# Side-chain chemistry at a strand edge of a bacterial CinA domain

An exposed β-strand poses a particular chemical problem. Its backbone offers hydrogen bonds to almost any partner strand, so selective recognition depends on matching the side chains around it. In the target considered here, a bacterial CinA C-terminal domain-containing protein, the strand carries both arginines and aliphatic residues and lies beside a helix of mixed polarity. All structures and binding effects described below come from computation, and none has been measured.

Target sequence: MPSPDRHPVSADLPSSEPVLLDELAERLVQRLRERSWTIATGESLTAGLVSSTIASVPGCSAVFRGTVVAYAPEVKTEVLNVPEELLRQGIVTEEVARALAEGARSRLGATVGIGTTGAAGPDGHDGMPAGTACIAVCSPSGERVRTLRVTGDRSQVRHAVTQAAVEAALETLEAGE

Starting 71-residue minibinder: GLNLTPKEFFSLSNDEILELINEDEDVEEYIMFDGDGNQFSIIPTFKDGKLTLKLTRMDDGSEVETYTIDQ

In silico complex, binder last:
Amino acid sequence: MPSPDRHPVSADLPSSEPVLLDELAERLVQRLRERSWTIATGESLTAGLVSSTIASVPGCSAVFRGTVVAYAPEVKTEVLNVPEELLRQGIVTEEVARALAEGARSRLGATVGIGTTGAAGPDGHDGMPAGTACIAVCSPSGERVRTLRVTGDRSQVRHAVTQAAVEAALETLEAGE
Amino acid sequence: GLNLTPKEFFSLSNDEILELINEDEDVEEYIMFDGDGNQFSIIPTFKDGKLTLKLTRMDDGSEVETYTIDQ
Repeated sequence: MPSPDRHPVSADLPSSEPVLLDELAERLVQRLRERSWTIATGESLTAGLVSSTIASVPGCSAVFRGTVVAYAPEVKTEVLNVPEELLRQGIVTEEVARALAEGARSRLGATVGIGTTGAAGPDGHDGMPAGTACIAVCSPSGERVRTLRVTGDRSQVRHAVTQAAVEAALETLEAGE
Repeated sequence: GLNLTPKEFFSLSNDEILELINEDEDVEEYIMFDGDGNQFSIIPTFKDGKLTLKLTRMDDGSEVETYTIDQ
């Protein structure tokens, strides 16, 4: 039901590539370099896609510290120091995403941490429907958390969450000026 | 969860949209894909008894449409 008069572009062929994600990643690396800040990720459902996206940018080694893919619950606690009490209360939550972000930031000695958790599908997870995800960004400029609902297959869910995480990191850097 | 395209979502009645959005108030952003694989974002905002839905095409960040639903 979008208004025909409101379409900004009438292109008939959709982009087959996520051009925006690549541009966001390049901008993220640029902003981090400008501040002499570094970044690390603690990833569950995205399973390294956020880190891979950052790593695809030429020159990322100046800012990218690394990632922990904390897929199993015990890895979240044992490697990223996510409190067991948070995990008992729910794994797909903003609190767990925040703890993953902070754990990655602290463990890898980075300025900025990104955390992702969620149910990629096709089945739900932790009592949440497939496509539910939480992301968090922790930085000296503050914290940002977000809950998303993504409709789509497993690959689409993981991609959408990856893009949202990169966007959130950019927003945190750009809001902090 | 729901496996809706943007076209299917906006084909719902206003009452159905309100029910879906109100069911999960913690969700800040809905992300959907059309039949060609294009990614869209829908951000609901409640203010003064109105629900505003901002639809954005995520491959280039352009805003496609904004809808307002009175309750």

In the starting model, binder residues Glu28, Glu29 and Ile31 pair backbone to backbone with target residues Thr147, Arg149 and Thr151. Binder carboxylates meet the target's Arg146 and Arg149, while the binder's Ile31, Phe33 and Gln39 gather around Ala160 on the target helix. Each trial applies swaps to the best binder so far, called the reference.

## Trial 1: M58R and Y67K

Together, M58R and Y67K are predicted to boost binding. Binder Met58 makes a backbone hydrogen bond to target Gln163, whereas Arg58 lies against that glutamine and forms a salt bridge with target Glu167. Binder Tyr67 only grazes the target, and Lys67 has no lasting contact. The pose shifts, and binder Glu29 no longer sits near the like charge of Glu167. Better charge pairing plausibly explains the gain, although neither swap is tested alone. Both enter the reference.

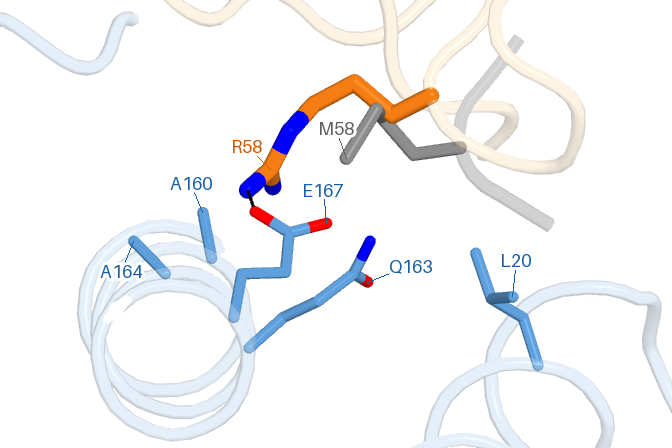
M58R beside target Gln163 and Glu167, with the old side chain in gray, the new one in orange and target residues in blue. These views use one predicted model apiece and draw its polar contacts as dashes; the text counts only contacts that most of the models share.

## Trial 2: G37Y and Q39H

G37Y with Q39H is predicted to diminish binding, so the reference stands. Binder Gln39 hydrogen-bonds to target Glu17, His159 and Gln163, but His39 merely brushes the helix, and Tyr37 finds no steady partner. The pose shifts, and the binder's Asn3, Leu4 and Asp24 lose polar contacts. A rigid imidazole may be unable to mimic glutamine's flexible amide, though replacing glycine could also strain the backbone.

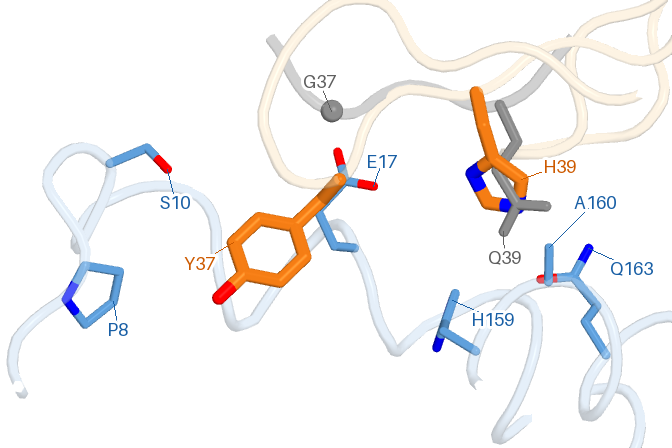
Q39H and G37Y with target Glu17, His159, Ala160 and Gln163.

## Trial 3: Y30F, I31V and F33Y

The swaps Y30F, I31V and F33Y are predicted to diminish binding and are discarded. Binder Phe30 still rests on target Arg149, and Val31 preserves the strand pairing. However, both Val31 and Tyr33 lose their predecessors' contact with target Ala160. Poorer nonpolar coverage of this small residue may outweigh the new hydrogen bond from Tyr33 to the backbone of target Gln156.

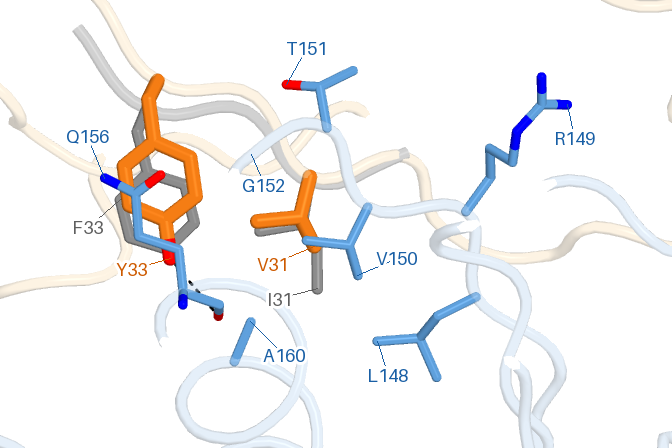
I31V and F33Y with target Val150, Thr151, Gln156 and Ala160.

## Trial 4: F33W and N38Y

Predicted binding is about the same with F33W and N38Y, and neither is kept. Binder Trp33 retains phenylalanine's contacts with target Gln156 and Ala160 and extends to target Glu17 and His159. Tyr38, like Asn38, only skims the surface. Elsewhere, binder Leu4 loses its backbone hydrogen bond to target Thr151. The larger ring appears to fit, but its extra contacts bring no net benefit in this combination.

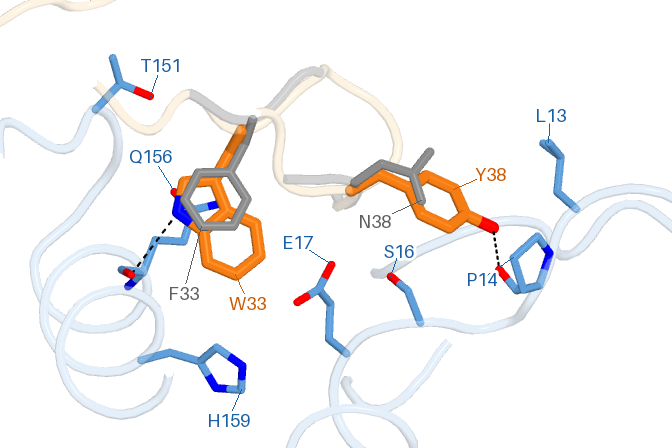
F33W and N38Y with target Ser16, Glu17, Gln156 and His159.

## Trial 5: D24E and I31L

D24E and I31L leave predicted binding essentially unchanged, and the reference stays. Binder Glu24 gives up the salt bridge that Asp24 makes with target Arg149, but neighbouring Glu25 takes it over. Leu31 keeps the strand pairing and the contact with target Val150 while losing target Ala160. The acidic loop seems able to supply a carboxylate from either position.

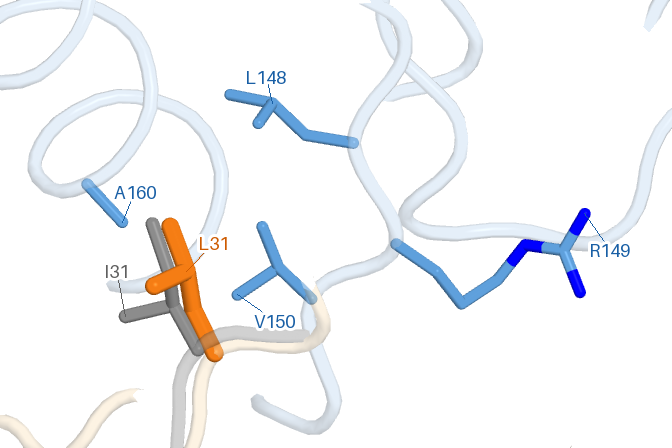
I31L near target Leu148, Val150 and Ala160, with the old binder superimposed on the new pose.

## Trial 6: D24E and F40Y

Paired with F40Y, D24E is predicted to boost binding, and both swaps are carried forward. Binder Glu25 again replaces Asp24 as the partner of target Arg149. Neither Phe40 nor Tyr40 contacts the target steadily. Since the same handover occurs without benefit in trial 5, the contacts do not explain this gain.

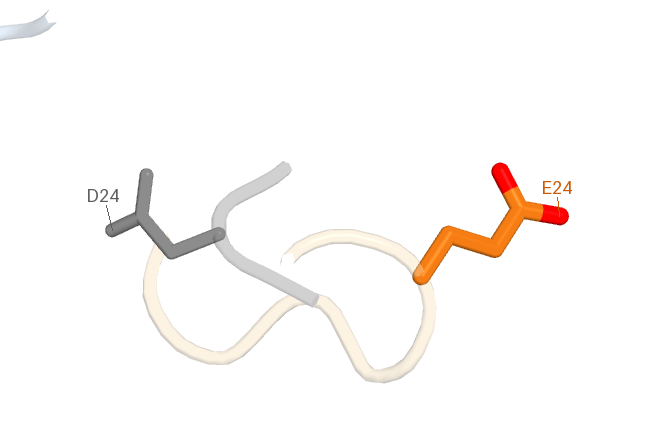
D24E, with the old binder superimposed on the new pose and no target residue near enough to draw.

## Trial 7: N3S and R58L

N3S and R58L are predicted to diminish binding and are set aside. Binder Ser3 lacks the hydrogen bond from Asn3 to the backbone of target Gly152. Leu58 cannot reproduce arginine's salt bridge with target Glu167 and scarcely reaches target Gln163, which also loses its hydrogen bond to binder Gln39. Either swap could be responsible, as each removes a polar interaction.

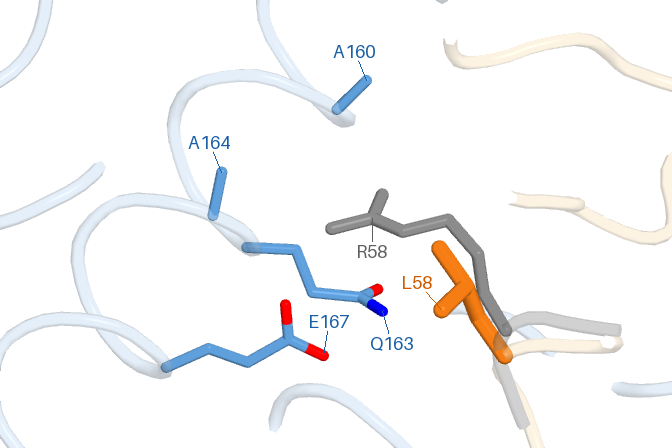
R58L with target Ala160, Gln163, Ala164 and Glu167.

## Trial 8: E25D and M32N

The combination of E25D and M32N is predicted to diminish binding sharply and is rejected. In the reference, Glu25 pairs with target Arg149 and Met32 lies against target Thr151. The variant cannot be placed reliably on the target, so its contacts are unknown. A shorter acid might reach the arginine less easily, and asparagine is more polar and less suited to a strand than methionine, but both explanations are conjecture.

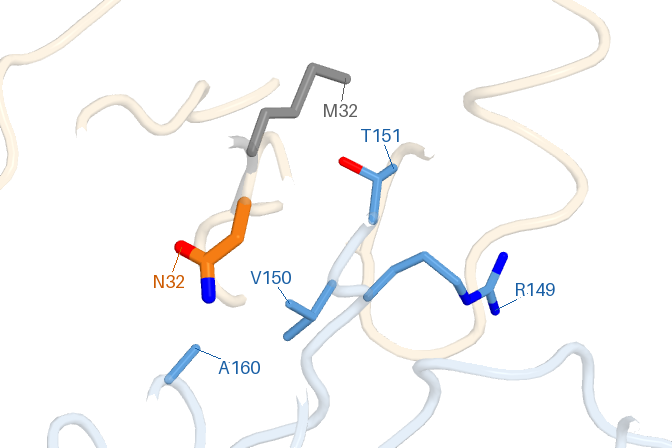
M32N near target Arg149, Val150 and Thr151, with the variant superimposed on the earlier design's pose.

## Trial 9: L4V and N38H

L4V and N38H make little difference to predicted binding and are not adopted. Binder residue 4 only grazes target Thr151 in either form. His38 loses the hydrogen bond that Asn38 makes to target Ser16 in the current reference, which suggests that this bond contributes little.

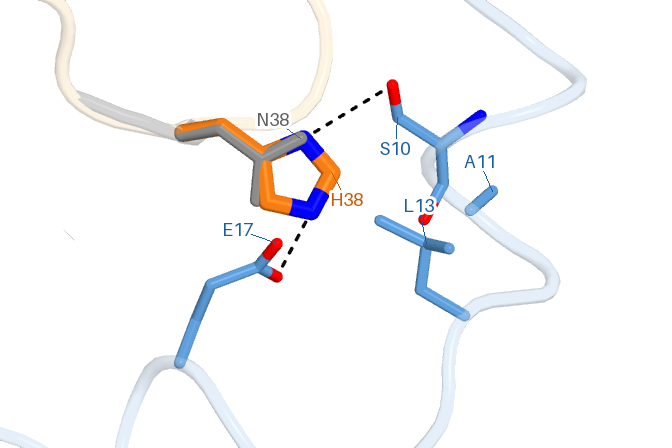
N38H near target Ser10, Ala11, Leu13 and Glu17, with the old binder superimposed on the new pose.

## Trial 10: N3R and Q39I

Introducing N3R and Q39I is predicted to diminish binding, leaving the reference in place. Binder Arg3 trades asparagine's hydrogen bond to target Gly152 for glancing contacts. Ile39 still touches target Glu17, but loses glutamine's hydrogen bonds to that residue and to target Gln163, along with its contact on target Ala160. A hydrocarbon side chain probably serves these polar partners poorly, though the cost may be shared with position 3.

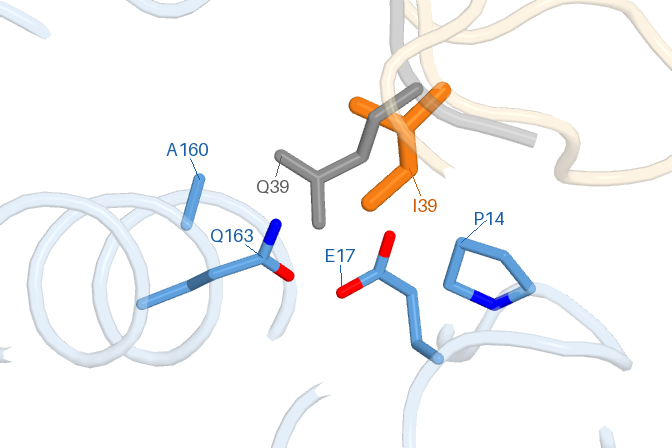
Q39I with target Pro14, Glu17, Ala160 and Gln163.

## Trial 11: Q39N and R58L

Q39N and R58L are predicted to diminish binding greatly, and both are dropped. Binder Asn39, a methylene shorter than glutamine, loses the hydrogen bonds to target Glu17 and Gln163. Leu58 makes a backbone hydrogen bond to Gln163 but forfeits the salt bridge with target Glu167. The size of the loss may reflect the loosening of neighbouring attachments to the same helix.

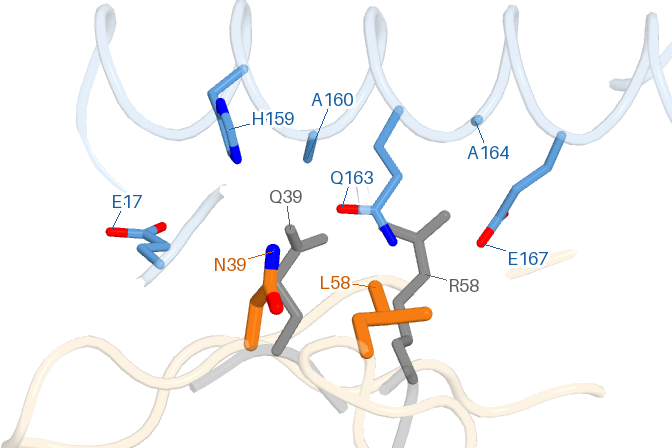
R58L and Q39N with target Glu17, His159, Gln163 and Glu167.

## Trial 12: E25K, E29I and D59S

Taken together, E25K, E29I and D59S are predicted to diminish binding, so none is retained. Binder Lys25 disengages from target Arg149, although Glu24 steps in. Ile29 keeps the backbone pairing and the contact with target Leu148 but loses the salt bridge to target Arg146. Binder position 59 remains marginal. Removing negative charge opposite an arginine-rich strand is a likely cause.

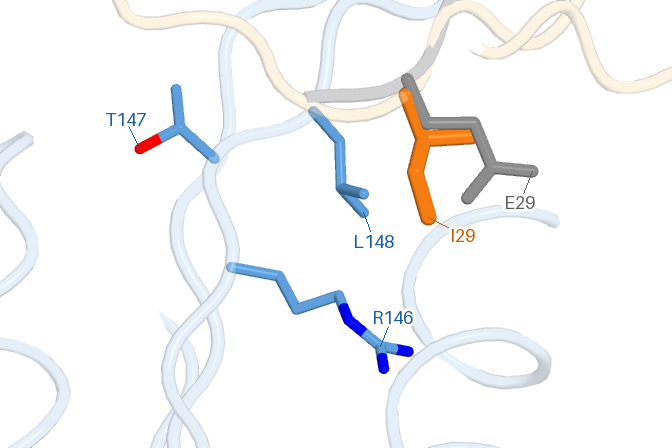
E29I with target Arg146, Thr147 and Leu148.

## Trial 13: M32L and Q39N

M32L alongside Q39N is predicted to diminish binding, and the reference is unchanged. Binder Leu32 rests on target Thr151 as methionine does, whereas Asn39 sustains none of glutamine's contacts with target Glu17, Ala160 and Gln163. With trial 11, this suggests that the amide needs glutamine's reach, although Q39N is never tested alone.

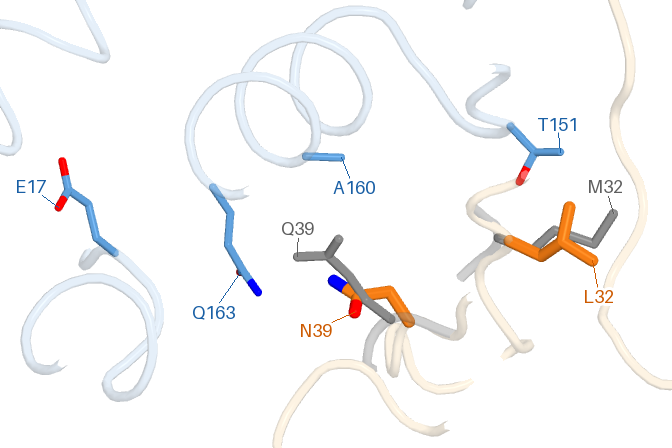
Q39N and M32L with target Glu17, Thr151, Ala160 and Gln163.

## Trial 14: F33Y and R58Q

The pair F33Y and R58Q is predicted to diminish binding and is not kept. As in trial 3, binder Tyr33 gains a hydrogen bond to the backbone of target Gln156 but leaves target Ala160, as Gln39 also does here. Neutral Gln58 only brushes target Gln163 and Glu167. Polarity alone seems a poor substitute for arginine's length and charge, and the hydroxyl may draw the ring away from its nonpolar seat.

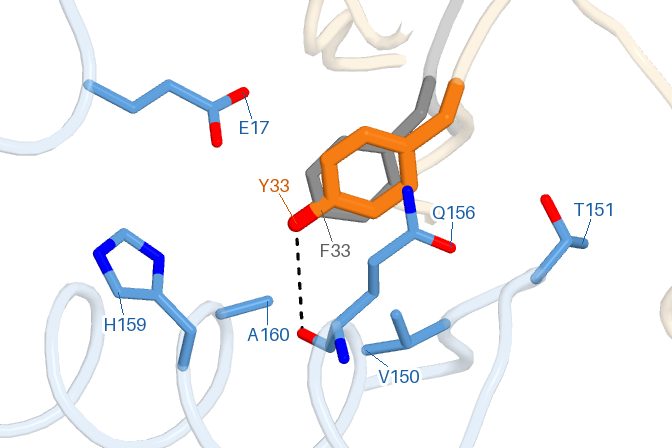
F33Y with target Thr151, Gln156, His159 and Ala160.

## Trial 15: E28W and Y30W

With E28W and Y30W, predicted binding holds roughly steady, and the reference remains. Binder Trp28 gives up salt bridges to target Arg144 and Arg146 and instead lies against the latter, while Trp30 covers target Arg149 as tyrosine does. Binder Glu29 loses its own salt bridge but gains backbone pairing with target Thr147. Aromatic contact with arginine and fuller strand pairing may offset the lost ion pairs.

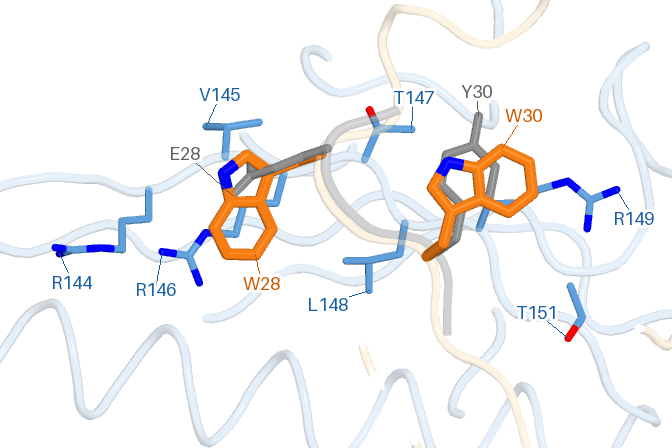
E28W and Y30W with target Arg144, Arg146, Thr147 and Arg149.

## Trial 16: E28D, G35K and T56S

E28D, G35K and T56S are predicted to boost binding, and all are adopted. Binder Asp28 loses glutamate's salt bridges and sits near the like charge of target Glu94, yet it rests on target Arg146 and adds a hydrogen bond to the backbone of target Thr147. Binder Glu29 now also pairs with Thr147, and Ile31 reaches target Leu148. Closer strand pairing may explain the gain. Binder positions 35 and 56 have no steady target contact before or after, but indirect effects cannot be excluded.

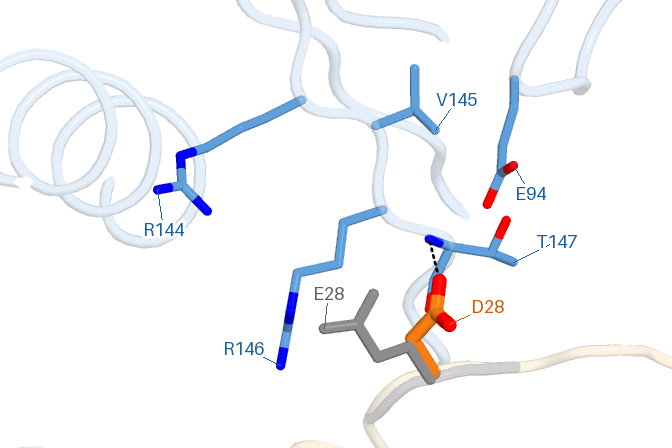
E28D with target Glu94, Arg144, Arg146 and Thr147.

## The resulting design

The best design overall is that of trial 16, which carries D24E, E28D, G35K, F40Y, T56S, M58R and Y67K. Collectively, these swaps are predicted to boost binding greatly over the start, and the interface is modelled with confidence.

Final sequence: GLNLTPKEFFSLSNDEILELINEEEDVDEYIMFDKDGNQYSIIPTFKDGKLTLKLSRRDDGSEVETKTIDQ

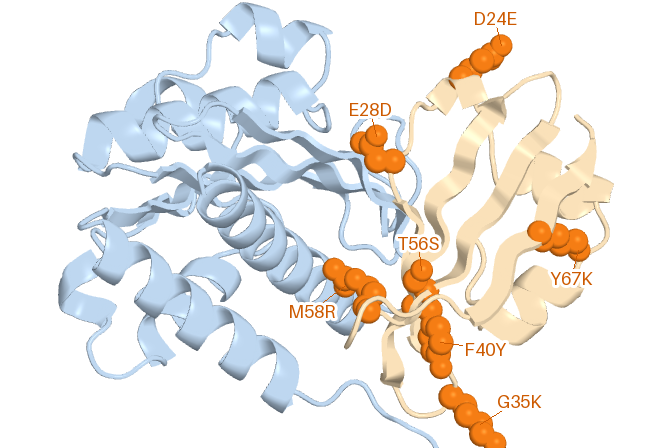
The final complex, with the target in pale blue, the binder in pale orange and side chains that differ from the start as orange spheres.

## What this target wants from a binder

The predictions favor a binder whose residues 28 to 31 pair closely with the target backbone from Thr147 to Thr151. Because the swaps come in groups, individual side-chain preferences remain inferences. Along the strand, the favored binder has Asp28 bonding to the target backbone, Glu29 facing target Arg146, and both an aromatic residue at 30 and a loop carboxylate, here Glu25, meeting target Arg149. Nonpolar Ile31 and Met32 cover the adjoining surface, and Asn3 reaches target Gly152.

Against the target helix, the predictions favor binder Phe33 over Ala160, with tryptophan apparently tolerated, the long amide of binder Gln39 at Gln163, and the positive charge of binder Arg58 opposite Glu167. They disfavor designs with histidine, isoleucine or asparagine at 39, leucine or glutamine at 58, or tyrosine at 33. They also argue against removing the acids at 25 and 29 together, and strongly against combining E25D with M32N or Q39N with R58L.